The target is a hemolysin-type calcium-binding repeat-containing protein from Acetobacteraceae.

Target sequence: MTGFASIHGSACDDTIDTTSAGSRRDYIEAAGGADTVNSGGGNDTVHAGSGRDLVYAGSGNDVAYGDAGRDTIYGGSGNDLIEGGSDNDALFGEASRDTILGGQGDDYLAGGAGNDMLTGDGAGFAAREDTFYYDSNFGDDIITDFDLGRDVLEIKVGINATSVADPADLAPFVTEIHGNAVIAFSNGDSITLQGITKDDLLADLEHVIRIV

Starting minibinder sequence: DEKKRYARELFTLLMLMIKLQQHMQDPDYDPDNPELQRRMEEVQQEFQEAVKERDLSEETMKLIQEFMQNLPNGNYDELMEMAQEIFQQILKD

In silico complex, binder last:
Amino acid sequence: MTGFASIHGSACDDTIDTTSAGSRRDYIEAAGGADTVNSGGGNDTVHAGSGRDLVYAGSGNDVAYGDAGRDTIYGGSGNDLIEGGSDNDALFGEASRDTILGGQGDDYLAGGAGNDMLTGDGAGFAAREDTFYYDSNFGDDIITDFDLGRDVLEIKVGINATSVADPADLAPFVTEIHGNAVIAFSNGDSITLQGITKDDLLADLEHVIRIV
Amino acid sequence: DEKKRYARELFTLLMLMIKLQQHMQDPDYDPDNPELQRRMEEVQQEFQEAVKERDLSEETMKLIQEFMQNLPNGNYDELMEMAQEIFQQILKD
């Protein structure tokens, strides 16, 4: 089935599942309530609305907005745009080149595989603690607004088959490109912290890095 | 440091323009879906406002002009390098 549909939820807790539509492009507004959305294949647009929502965007190049409330969003496969909105969100790009904007609140961002762009807060917001999660084989990522004073890089123990087990173990992997600190692994994976110098990152590893 | 914060704000907007343009260049992009174009217009307006808030150097403005000229047809790596050049030039100003 091809084409698109416009789907509107209610103020109640809804379950919206368009996976049976195949590659149909869907425009979904889940509205209020704690909603669950699975938009399936196709390049979909989801507004989760208010409430604590769960979104699976699926395959295709999707656009997902959590809007208000504590949301959980999975981009799936494809080059996705994910915006958490307000309140504390959990945002997962998964595969391919994703763009993830946490927004307001203490957000948890995981780009996944692929060359991702991650922004914790966005301009003009009060400083909040955002967490950026990394496990092996994550590609070349850029965090555009990492705040050494508040944000955390959460690094999986042994990432990329290294011996990394404590924050200080990352020091040999830190370099600098274009004046930005870069945590670079031998498999080609890298995390660029825009506007953070190598020296500033190295001075703060114990506060910035959390090994999990 | 206020200059570094400003430079990162502009860099974020430049990167978002790159990502939105790449998304719209996807062969499966639906030109009848207004969402990505609306978002691009919002980002471009925010970028223009941010540029007007400061007296950026002639060198910085030339780099921005070059970036904007290449945005429609540039590949990701080239546009990324241009965005990094703009970021570094702002820090030098």

Every structure and effect described here is a computed prediction, and none rests on a binding measurement.

The first step is E35D, in the binder's second helix, where Glu35 lies against target Thr45 and Tyr65 and hydrogen-bonds to the latter. The variant performs on a par with the starting design in silico, so that design remains the template. The shorter Asp35 keeps Thr45 and bonds to target His47 instead, apparently an even trade.

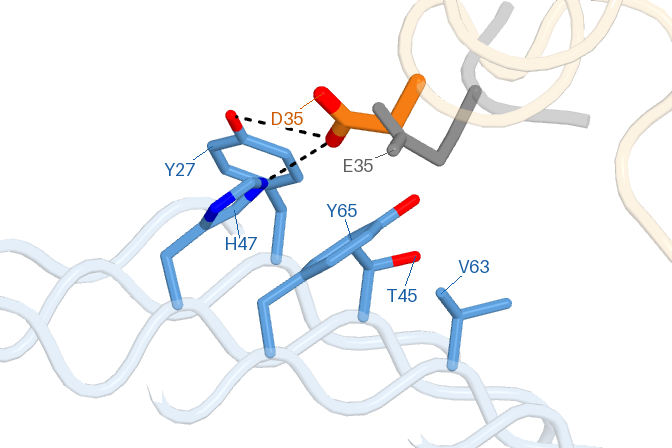
E35D near target Thr45, His47 and Tyr65, with the old side chain gray, the new one orange and target residues blue. Here and below, any dashes link polar atoms that lie close in one sampled model; the description keeps to bonds found in a majority of the models.

Next comes E35L/E46S/Q84K/Q88N. Besides Glu35, this involves binder Glu46, which has no lasting target contact, and two fourth-helix residues: Gln84, hydrogen-bonded to target Asn180 and Gln194, and Gln88, bonded to the His178 backbone. The combination underperforms badly in silico. No reliable bound arrangement emerges; disturbing polar contacts on two helices may be responsible, but no single replacement can be blamed.

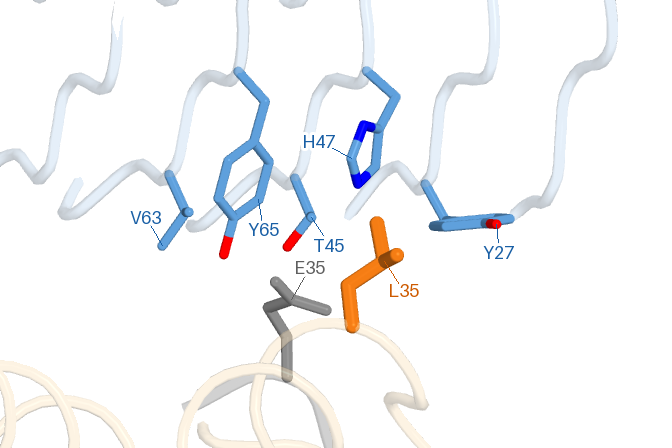
E35L beside target Thr45, His47 and Tyr65.

R39L replaces a second-helix arginine that forms a salt bridge with target Glu83. Predicted performance holds level, and the template stays. Leu39 rests on target Tyr65, suggesting that nonpolar contact can stand in for the charge pair.

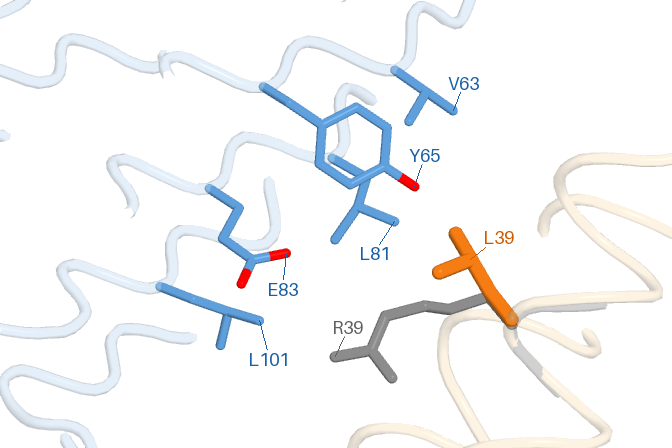
R39L among target Tyr65, Leu81 and Glu83.

E9D shortens a first-helix glutamate with no persistent target partner. It makes no appreciable difference in silico and is not kept. Asp9 only grazes target Ala123, as fits a peripheral position.

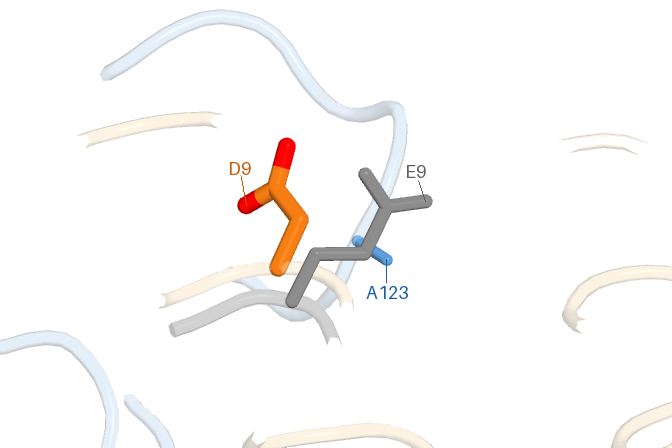
E9D with target Ala123.

E35T returns to the binder glutamate that touches target Thr45 and Tyr65. The variant matches the template in silico without displacing it. Thr35 contacts both residues but lacks the hydrogen bond, so neither that bond nor the negative charge seems essential.

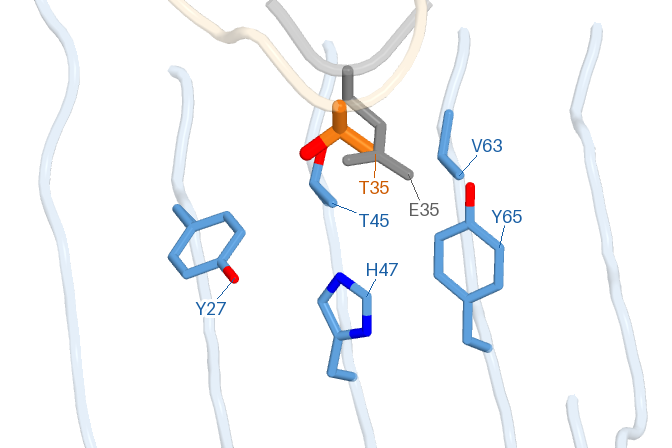
E35T near target Thr45 and Tyr65.

The following step is F11M/L20I/H23Y/E81K. In the first helix, Phe11 sits against target Ile142, Thr144 and Gln194, Leu20 brushes Leu81, and His23 touches Asn61 while bonding to the Asn79 backbone. Binder Glu81 hydrogen-bonds to target His178. In silico, the set underperforms by a wide margin, and the model cannot place the binder with confidence. Losing the Phe11 ring or enlarging residue 23 could contribute, though these effects cannot be separated.

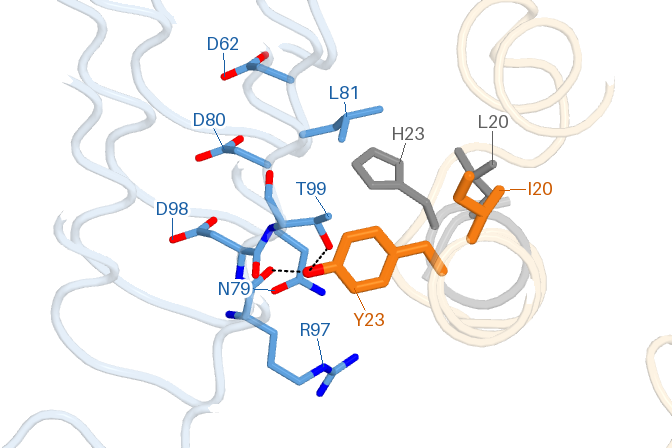
H23Y and L20I near target Asn79, Asp80 and Leu81.

H23M changes only the binder histidine next to target Asn61 and Asn79. It outperforms the template in silico and takes its place. Met23 gives up the backbone hydrogen bond, keeps Asn61 and reaches target Val63 and Leu81, a nonpolar patch that probably suits a flexible, hydrophobic side chain. Nearby, binder Lys19 leaves target Met117 and gains bonds to the backbones of Asp80 and Arg97.

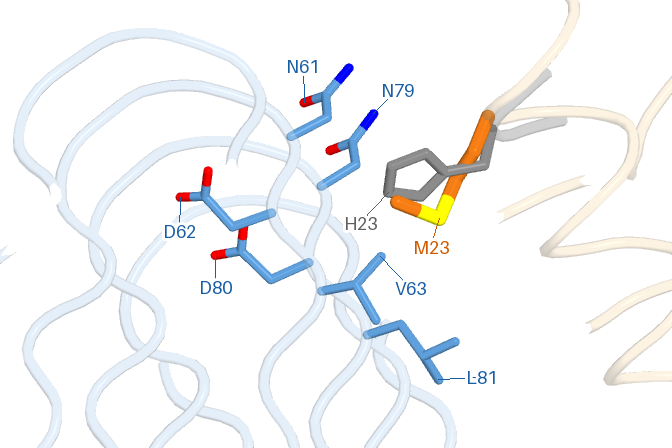
H23M with target Asn61, Val63, Asn79 and Leu81.

R39Y puts an aromatic ring in place of the binder arginine paired with target Glu83. This replacement underperforms in silico and is dropped. Tyr39 touches target Leu81 and hydrogen-bonds to Glu83. Since leucine was tolerated on the earlier template, lost charge alone is an unlikely explanation; the rigid, bulky ring may fit less comfortably.

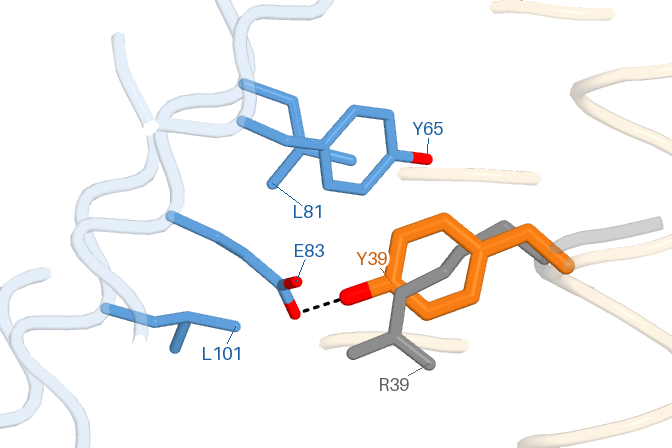
R39Y among target Tyr65, Leu81 and Glu83.

R8Q concerns a first-helix arginine that hydrogen-bonds to the backbones of target Thr144, Asp145, Phe146 and Gln194 and lies against Asp145 and Gly195. The variant outperforms in silico, becoming the template. Gln8 retains the Asp145 contact and the bonds to Phe146 and Gln194. With nothing added, the contacts do not explain the gain, although a smaller, neutral amide may be easier to bury against backbone.

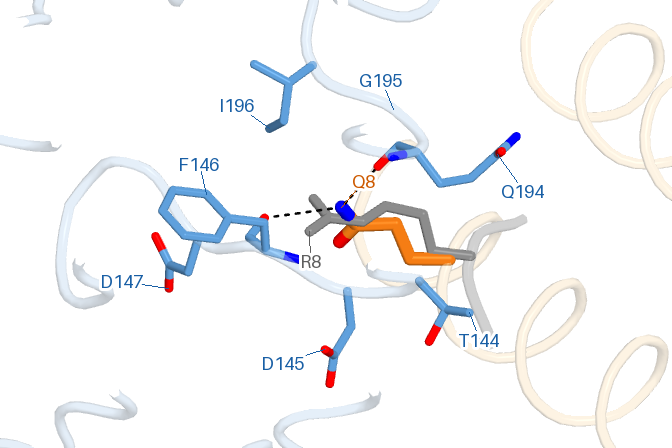
R8Q near target Asp145, Phe146, Gln194 and Gly195.

In the loop after the binder's first helix, D26Y replaces an aspartate hydrogen-bonded to target Asn61. The computed result is a tie, leaving the template unchanged. Tyr26 lies against target Asn61 and Asn79 and bonds to Asn79, which perhaps just compensates for the bond it loses.

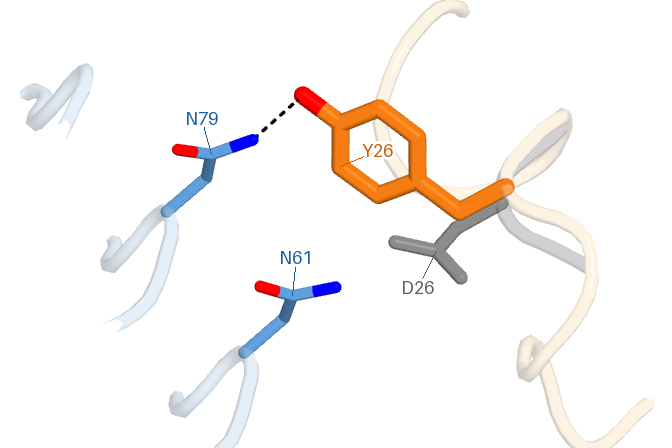
D26Y beside target Asn61 and Asn79.

The next step combines I18V/M24L/E35D/G74K. Of these binder residues, only Glu35 steadily contacts the target, at Thr45 and Tyr65; Ile18 and Met24 belong to the first helix and Gly74 to a loop. Together the replacements outperform the template in silico, and all are carried forward. Asp35 keeps Thr45 and bonds to both target His47 and Tyr65, while binder Lys19 gains contact with target Leu81. The other new residues stay off the interface. Because E35D alone was neutral earlier, changes within the binder may contribute, but the credit belongs to the group.

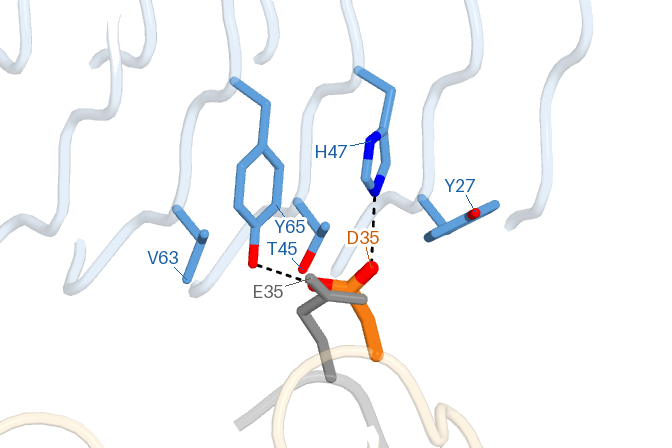
E35D with target Thr45, His47 and Tyr65.

L16M/D30E/D77N/F87M alters sites across the binder. Leu16 touches target Leu101, the loop residue Asp30 meets Phe4 and Arg25, Asp77 skims Arg97, and Phe87 covers Gln194 and Gly195. The variant underperforms severely in silico and is discarded. Met16 adds target Leu81, but Glu30 hardly reaches its partners, Asn77 has none, and Met87 loses Gly195. Binder Phe11 also slips off target Ile142. Despite some new contacts elsewhere, the pattern suggests a generally looser fit.

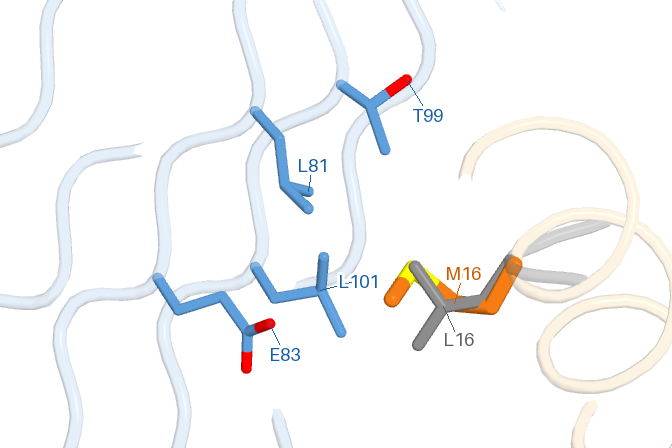
L16M among target Leu81, Thr99 and Leu101.

K4R exchanges a lysine near the binder's N-terminus that rests on target Gly195. Performance in silico is essentially unchanged, and Lys4 stays. Arg4 keeps the contact and adds a hydrogen bond to the Gly195 backbone, which may be worth little if water competes for it.

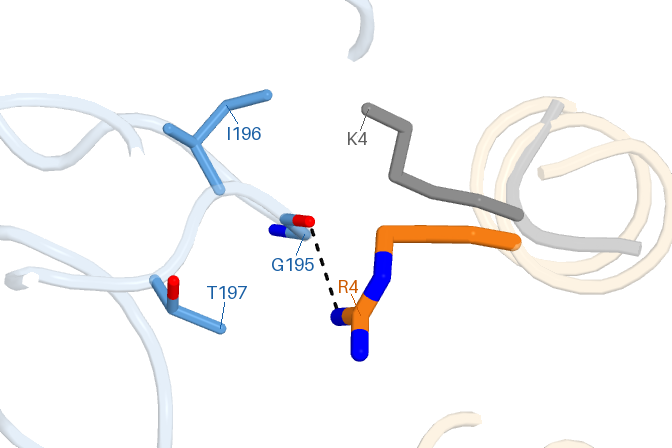
K4R near target Gly195, Ile196 and Thr197.

Another step tries Q8R/L16V/R38Q/Q84S. Binder Gln8 bonds to the target's Phe146 and Gln194 backbones, Leu16 touches Leu101, and Gln84 bonds to Asn180 and Gln194, while binder Arg38 has no regular partner. This set greatly underperforms in silico and is set aside. Arg8 adds a bond to the target Thr144 backbone and Val16 still reaches Leu101, but Ser84 loses its target contacts, presumably being too short. That loss and the reversal of R8Q are both plausible causes.

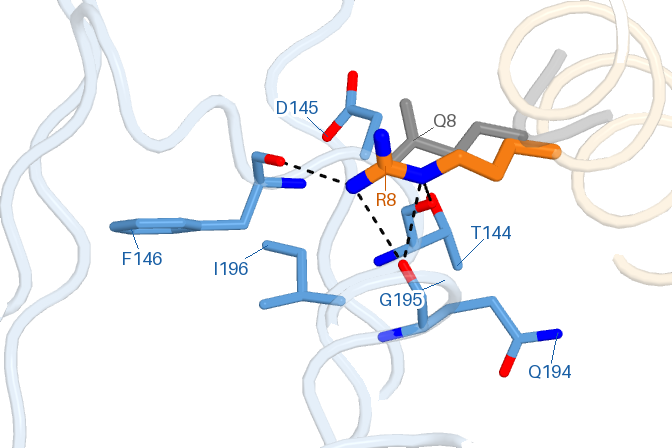
Q8R with target Thr144, Asp145, Phe146 and Gln194.

Q8R/M23H/D35E/K74G restores starting residues. In the template, Gln8 bonds to target backbone, Met23 covers target Val63 and Leu81, Asp35 engages Thr45, His47 and Tyr65, and Lys74 lies off the interface. In silico the variant underperforms heavily, so the template stands. Arg8 keeps the backbone bonds, His23 loses target Leu81, Glu35 shifts to target Tyr27 and His47, and Gly74 makes no steady contact. The decline agrees with the earlier gains from R8Q and H23M without showing which reversal costs most.

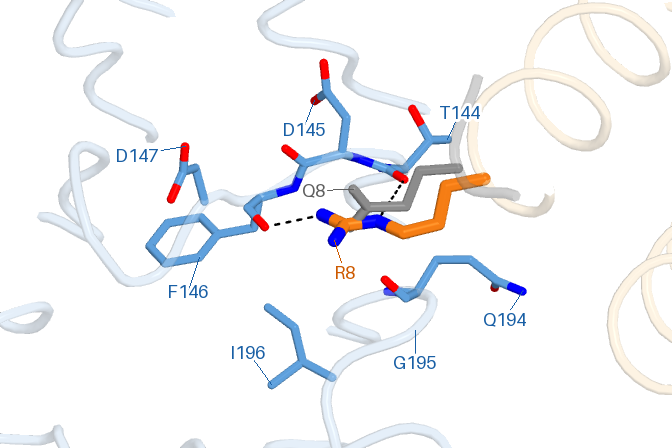
Q8R beside target Asp145, Phe146, Gln194 and Gly195.

The best design overall carries R8Q/I18V/H23M/M24L/E35D/G74K. It far outperforms the starting design in silico, and its interface is predicted with confidence.

Final sequence: DEKKRYAQELFTLLMLMVKLQQMLQDPDYDPDNPDLQRRMEEVQQEFQEAVKERDLSEETMKLIQEFMQNLPNKNYDELMEMAQEIFQQILKD

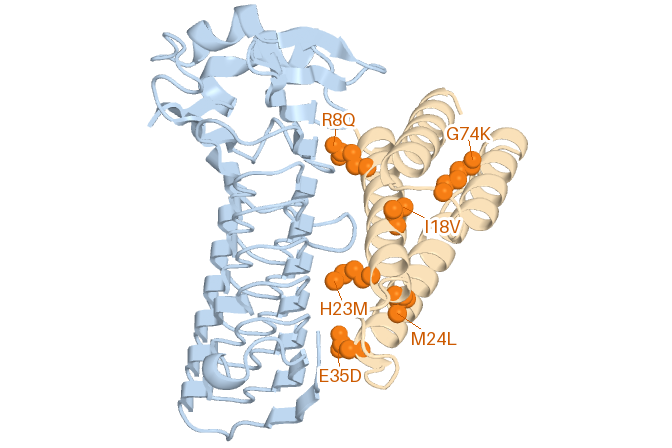
The final complex, with the target pale blue, the binder pale orange and side chains that differ from the start as orange spheres.

For this target, the predictions favor a binder whose first helix lays nonpolar side chains across the strands: Phe11 on target Ile142 and Thr144, Met15 on Met117, Leu16 on Leu101, and Met23 on Val63 and Leu81. The clearest individual preferences are methionine over histidine at binder position 23 and neutral glutamine over arginine at position 8, facing the backbone of target Phe146 and Gln194.

In the second helix, position 35 accepts aspartate, glutamate or threonine near target Thr45 and Tyr65, while position 39 takes arginine or leucine, with tyrosine best avoided. In the fourth, the favored design keeps Gln84 reaching target Asn180 and Gln194, and Phe87 covering Gln194 and Gly195. Replacing binder Phe11, Gln84 or Phe87 looks risky, though that evidence comes only from combined replacements. Alternative or extra contacts at binder positions 4, 9 and 26 bring no predicted benefit: the fit of a side chain appears to matter more than how many bonds it makes.